# A nanobody against a PTS sugar transporter subunit IIB

The binder covered a patch of the PTS sugar transporter subunit IIB from Oscillospiraceae made up of the N-terminal tail, the end of a helix with the loop and strand following it, and one face of the C-terminal helix. All structures and binding effects described here were predicted by computation, with no experimental measurement.

Target: MDITSKKFNILACCAAGNGCCQLVSLKVKRVFTKLGLKCNVEANTVSVGKAIGQKYDVVYCSVSLEPQFADAKRKGAHVIPLKNIMSEAEIEEKTRAYLDELSKA

Starting nanobody: QVKLEESGGGLVQAGRSLRLSCAASEHLDSLASMGWFRQAPGKERESVAVILLIIDIKSYADSVKGRFTISRDNAKKTLYLQMNSLKPEDTAVYYCAAESYANLDYRSWGQGTQVTVSS

Co-folded model of the target and the binder:
Amino acid sequence: MDITSKKFNILACCAAGNGCCQLVSLKVKRVFTKLGLKCNVEANTVSVGKAIGQKYDVVYCSVSLEPQFADAKRKGAHVIPLKNIMSEAEIEEKTRAYLDELSKA
Amino acid sequence: QVKLEESGGGLVQAGRSLRLSCAASEHLDSLASMGWFRQAPGKERESVAVILLIIDIKSYADSVKGRFTISRDNAKKTLYLQMNSLKPEDTAVYYCAAESYANLDYRSWGQGTQVTVSS
Repeated sequence: MDITSKKFNILACCAAGNGCCQLVSLKVKRVFTKLGLKCNVEANTVSVGKAIGQKYDVVYCSVSLEPQFADAKRKGAHVIPLKNIMSEAEIEEKTRAYLDELSKA
Repeated sequence: QVKLEESGGGLVQAGRSLRLSCAASEHLDSLASMGWFRQAPGKERESVAVILLIIDIKSYADSVKGRFTISRDNAKKTLYLQMNSLKPEDTAVYYCAAESYANLDYRSWGQGTQVTVSS
């Protein structure tokens, strides 16, 4: 897939009632920008994300929330689970791996 | 604003090779991406090859895959396009382009270099 001209639509999901989605979305935006990619990052709850995650190019969530995305994954959602959702280094590492696989497909 | 200057174009016979160069006015570390585009007379400009400079991911138009190779030399601040097995349909003005971290929504362009492939 040619990812070099793509604008990525991204969802950052956190637990309901948790304000950290905004911080995660900013970190994801920073990572994509650093890697030279265009994106739009939306923050939302796990309840919303498990229902509509397949409409995005990729969904970021914590590893503890990943099982809730089982139905979204069956519908085609690509989910990147994070051990530490505040770690920009982890976000970058896993984003690089995702992009490398995507560019080969 | 990065300034880009292409060189290496010319007239060649089909089946032969050319290498295009693009000299940048800045270190490539300030650039997020670089690429080669081409425009034939009466046609729209099309992407030929693009490289994301930090992660070294490359993309090619289907029409050039396996024949063209994009590469760079950071020390020389230069982007290359190796064009092998040239065909008459590769005839176009070739442009170097770059996107700087200073403004990722703006693409800087070179003046272009003519490549003409005769049968």

Residues were numbered sequentially along each chain, without an antibody numbering scheme. Initially, the nanobody's CDR2 lay against target residues D2 to T4, K34, L35, L37 and the C-terminal helix, while CDR3 met target T33, K34 and K38. Every edit was made in the nanobody, and each round was compared with the current lead, the best design up to that point.

## CDR2 and the target's nonpolar patch

In round 1, L52M was predicted to be harmful. The CDR2 leucine had rested against target T4 and L37, and with methionine the complex could not be modelled reliably. Both side chains are hydrophobic, so the site may have depended on leucine's particular shape.

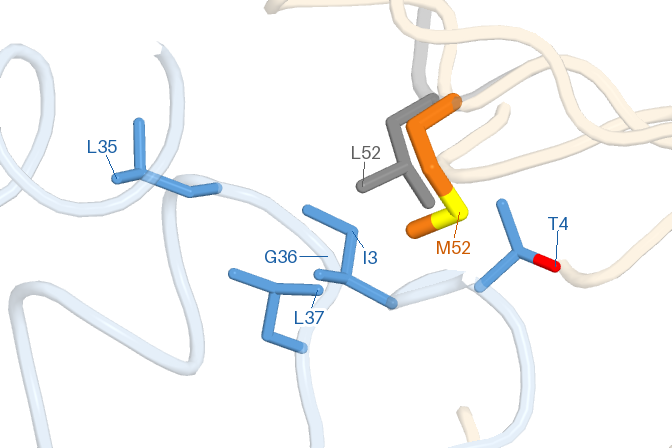
L52M is shown near target T4 and L37, with the old side chain gray, the new one orange and target residues blue. In every panel, a dashed line is a polar contact in that particular model; the text counts only contacts that most of the models share.

The calculation disfavored I55Q in round 2. This CDR2 isoleucine had touched target L35 and R96, whereas the variant had no dependable placement. A polar amide was probably a poor partner for the leucine and the hydrocarbon stem of the arginine.

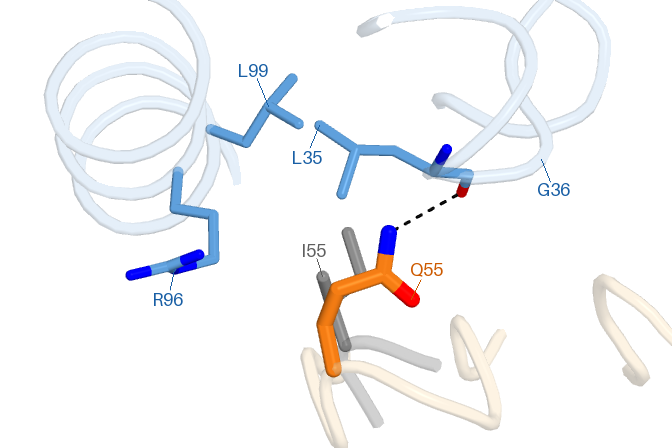
I55Q is shown with target L35, R96 and L99.

## Around the target's loop and tail

Round 3 introduced A32H, which was strongly disfavored by the calculation. The CDR1 alanine had only grazed target G36, and the histidine variant's position was uncertain. Glycine lets a partner come close to the backbone, which may have left too little room for a ring.

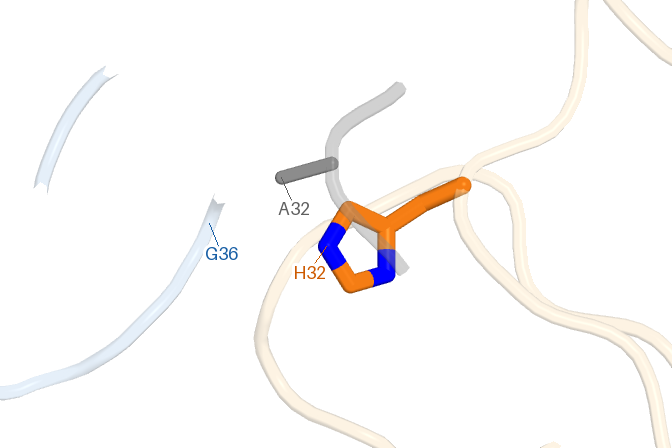
A32H is shown beside target G36.

E99D, in round 4, was predicted to be very harmful. The CDR3 glutamate had formed a salt bridge with target K38, and no credible complex emerged with aspartate. The edit kept the charge but removed a methylene group, suggesting that reach mattered here.

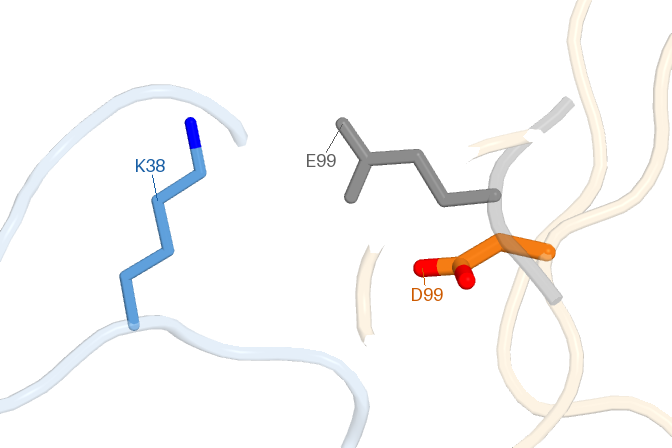
E99D is shown beside target K38.

Round 5 combined L52F and S59G, and the calculation strongly disfavored the pair. Binder L52 had contacted target T4 and L37, and binder S59 had hydrogen-bonded to target D2 and T4. The variant could not be placed with confidence. Either crowding by the aromatic ring or loss of the serine hydroxyl could have been responsible.

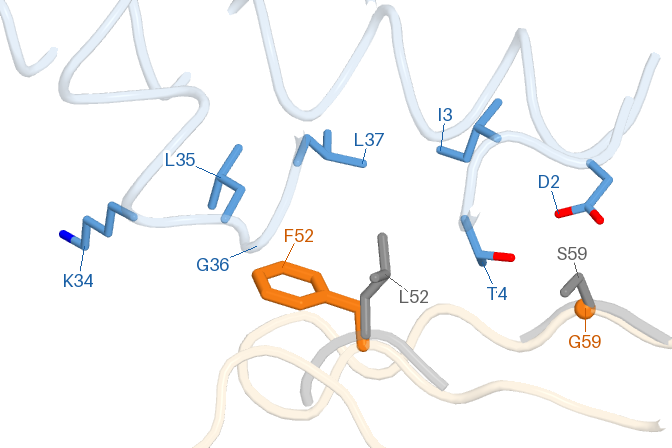
L52F and S59G are shown near target D2, T4 and L37, with the variant laid onto the earlier design's pose.

In round 6, S59T was predicted to be helpful, and the variant became the current lead. Threonine exchanged serine's hydrogen bonds to target D2 and T4 for one to the backbone of target M1, and it packed against target I3 and S103. Binder Y60 gained a backbone hydrogen bond with target M1, and binder S47 met target D2. Binder L52 switched from target T4 to I3, while binder I57 lost target I3 and S103. Keeping a hydroxyl while adding a methyl group apparently supported a different fit to the tail.

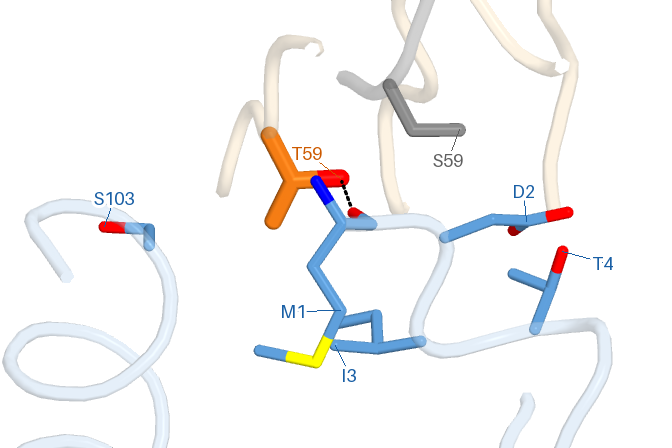
S59T is shown with target M1, D2, I3, T4 and S103.

## CDR2 and CDR3 along the helices and strand

Round 7 brought together I55L, T59S, A102K and L104D. The calculation favored the set, and all four were carried forward, undoing the preceding edit. The nanobody shifted on the target. L55 kept isoleucine's packing against target L35 and R96 and added target L99, but lost a backbone hydrogen bond to R96. The restored S59 again hydrogen-bonded to target D2 and T4.

In CDR3, position 102 had no consistent partner before or after. Binder L104 had touched target G36 and K38, with a backbone hydrogen bond to K38, but D104 made no stable contact in this model. The fuller hydrophobic packing at position 55 may have helped, although no edit could be credited individually.

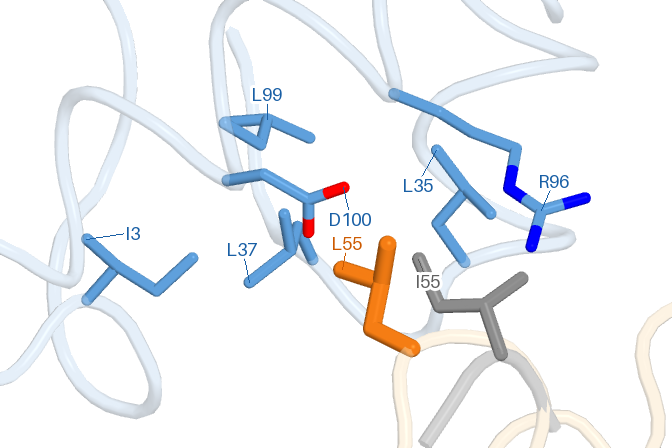
I55L is shown with target L35, L37, R96 and L99.

The charge reversal E99R was favored by the calculation in round 8 and entered the current lead. By then the glutamate made only marginal contact with target K38. Arginine lay along that lysine and hydrogen-bonded to the backbone of target G36. Nearby packing rearranged: binder A32 gained target G36 and binder L55 gained target L37, while binder L52 traded both for target I3 and binder I54 lost target K34. Together with E99D, this suggested that length and access to the backbone mattered more than a charge opposite to the lysine's.

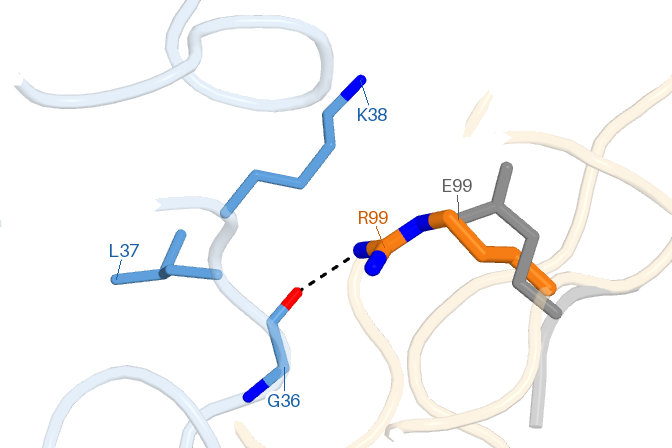
E99R is shown with target G36, L37 and K38, with the old binder laid onto the new pose.

In round 9, D104E was predicted to be harmless but no improvement, so aspartate stayed. In the current lead, binder D104 now formed a salt bridge with target K7, packed against target K38 and hydrogen-bonded to K38 through its own backbone. Glutamate preserved these interactions and added packing against K7. The flexible lysine could presumably meet a carboxylate at either length.

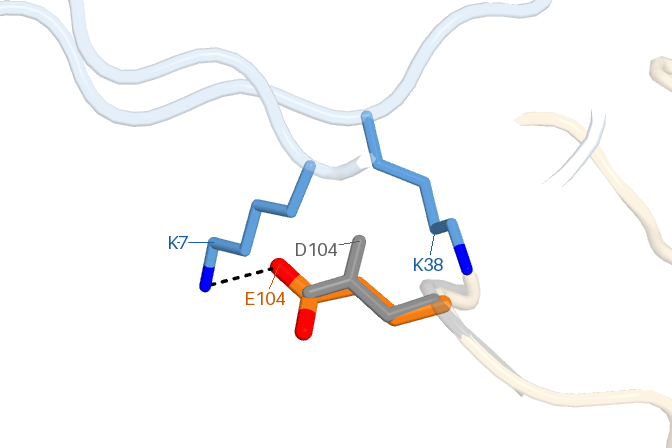
D104E is shown with target K7 and K38.

A large predicted penalty followed L55K in round 10. The leucine had sat against target L35 and L37, and the lysine variant gave no trustworthy arrangement. Placing a charge among these leucines, close to the positive target R96, was probably costly. As with glutamine earlier, a polar end seemed unsuitable here.

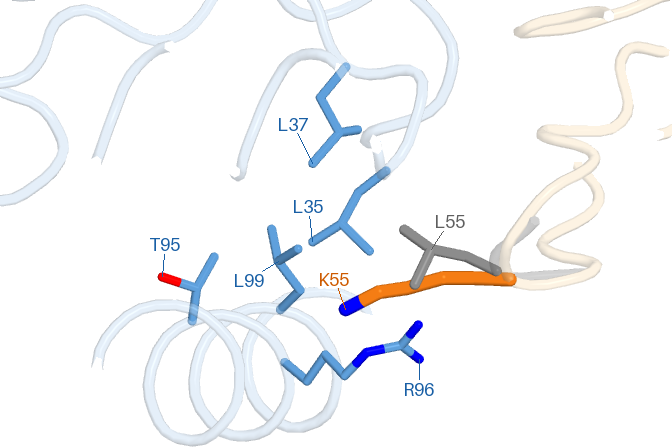
L55K is shown near target L35, L37 and R96, with the variant laid onto the earlier design's pose.

Round 11 tested L52V, which the calculation disfavored. Leucine had contacted target I3 and T4, while valine kept T4, lost I3 and picked up target G36 and L37. These contacts alone did not explain the result, but it agreed with L52M in suggesting a preference for leucine's shape.

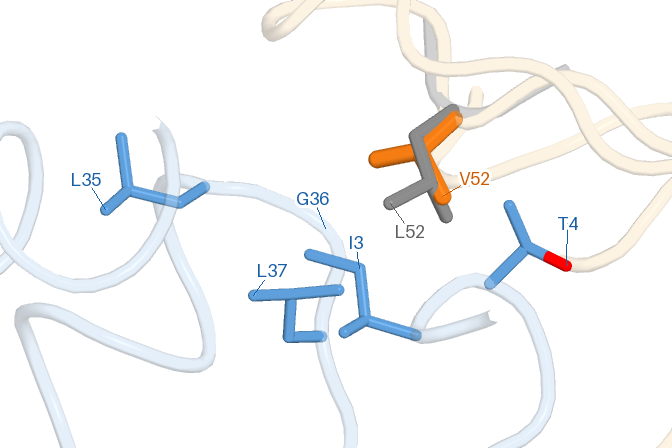
L52V is shown with target I3, T4, G36 and L37.

D104L, which restored the starting residue in round 12, was predicted to be very harmful. Leucine retained the packing and backbone hydrogen bond with target K38 but could not form the salt bridge with target K7. New contacts from binder L52 to target L37 and binder L55 to target R96 did not compensate. Since glutamate had been tolerated, the missing negative charge was the likely cause.

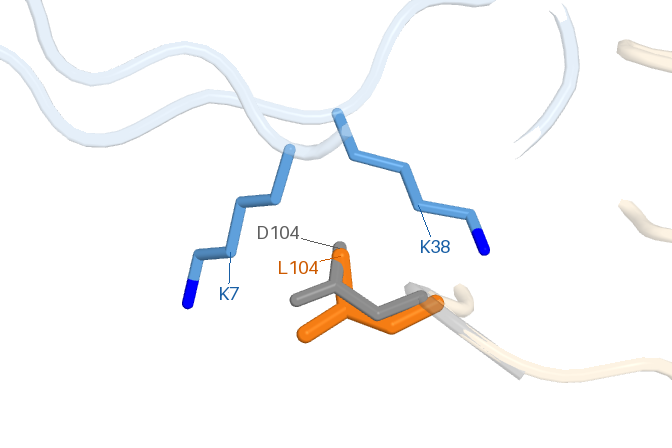
D104L is shown with target K7 and K38.

## Across both binding loops

Round 13 combined L52Y, S59Q, Y101Q and D104S, a set strongly disfavored by the calculation. In the current lead, binder L52 and S59 had engaged the target's tail, binder Y101 had covered target T33, K34 and G36, and binder D104 had paired with target K7. The variant's placement was too uncertain to assign contacts. Losing the acid was consistent with round 12, but larger side chains at the tail or removal of the ring at 101 could also have contributed.

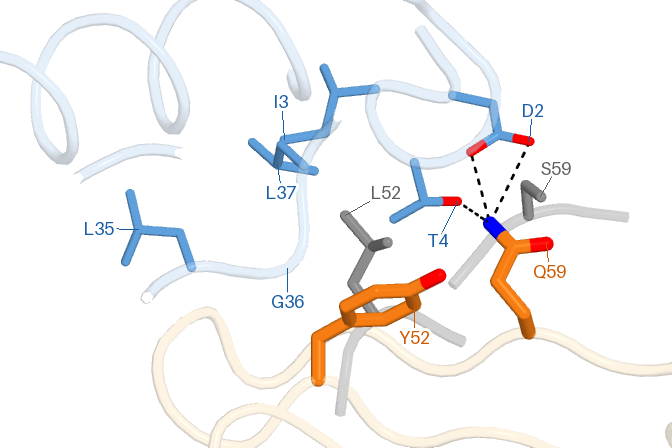
L52Y and S59Q are shown near target D2, I3, T4 and L37.

In round 14, V50Y, L55F, I57W and R99Q were together predicted to be very harmful. Binder V50 had touched target T4, binder L55 had met target L35 and L37, and binder I57 had rested on target I3. Binder R99 had supplied the hydrogen bond to target G36. No reliable complex was obtained. The aromatic rings may have overfilled the CDR2 surface, and glutamine may have lacked arginine's reach, but these effects could not be separated.

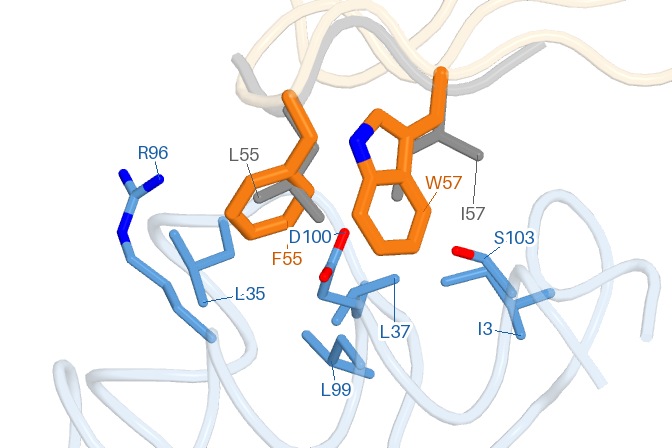
L55F and I57W are shown near target I3, L35, L37 and L99, with the variant laid onto the earlier design's pose.

## CDR3 at the helix end and strand

Y101H and N103D were jointly favored by the calculation in round 15, and both joined the current lead. Tyrosine had packed against target T33, K34 and G36. The smaller histidine stayed against K34 and hydrogen-bonded to the backbone of T33, while binder L55 regained target R96. Binder position 103 had no lasting contact as either residue. Histidine may have suited the exposed carbonyls at the helix end, though a longer-range attraction between the new aspartate and the target's lysines remained possible.

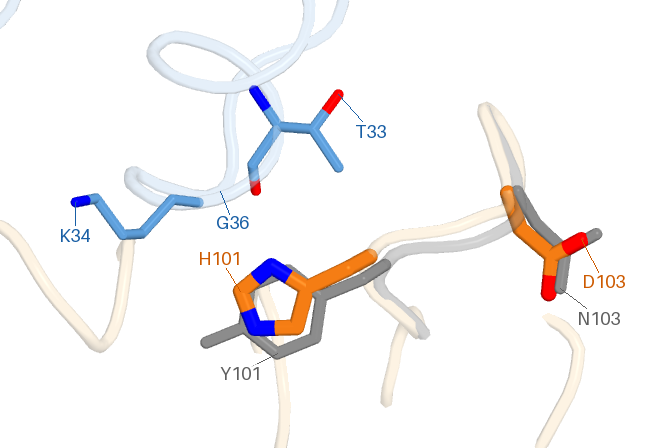
Y101H and N103D are shown with target T33, K34 and G36.

The calculation strongly disfavored D104Y in round 16. Tyrosine packed against target K7 and K38, kept the backbone hydrogen bond to K38 and added a hydrogen bond to the backbone of target C39. The salt bridge with K7 was gone, however. As with leucine, neutral contacts appeared unable to replace it.

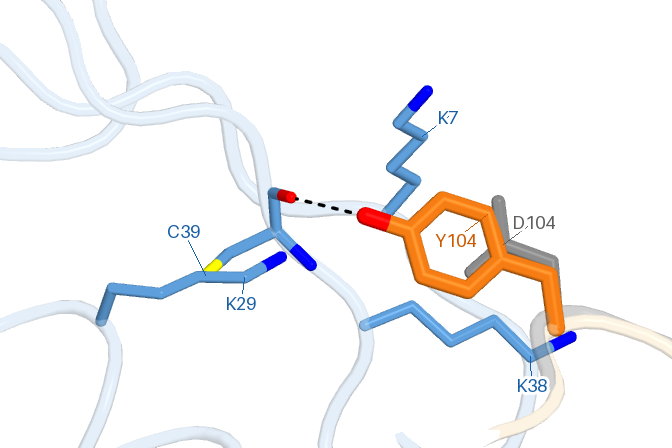
D104Y is shown with target K7, K38 and C39.

## The assembled interface

The best design came from round 15 and carried I55L, E99R, Y101H, A102K, N103D and L104D. The calculation strongly favored it over the starting nanobody and modelled its interface with confidence.

Final nanobody: QVKLEESGGGLVQAGRSLRLSCAASEHLDSLASMGWFRQAPGKERESVAVILLILDIKSYADSVKGRFTISRDNAKKTLYLQMNSLKPEDTAVYYCAARSHKDDDYRSWGQGTQVTVSS

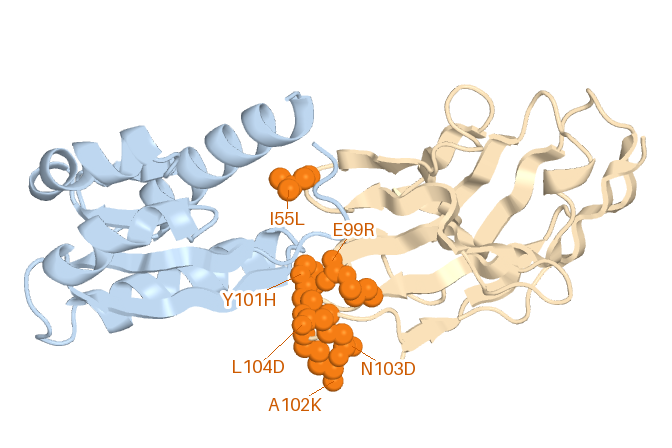
The whole final complex is shown with the target pale blue, the binder pale orange and side chains that differ from the start as orange spheres.

In CDR2, the predictions favored aliphatic side chains: leucine at 52 against target I3 and T4, and leucine or isoleucine at 55 against target L35 and R96, with V50, I54 and I57 completing the surface. Binder position 59 suited a small hydroxyl-bearing residue facing the target's tail, and CDR1 position 32 suited alanine beside target G36.

In CDR3, they favored arginine at 99 reaching the backbone of target G36, despite the like charge of nearby target K38, and aspartate or glutamate at 104 pairing with target K7. Histidine at 101, bonded to the backbone of target T33, was supported only in combination with N103D.

The predictions argued against a bulky residue at binder position 32, methionine or valine at 52, polar or charged residues at 55, a short acid at 99 and loss of the negative charge at 104. Aromatic residues in CDR2 also looked unpromising, although they were tested only alongside other edits.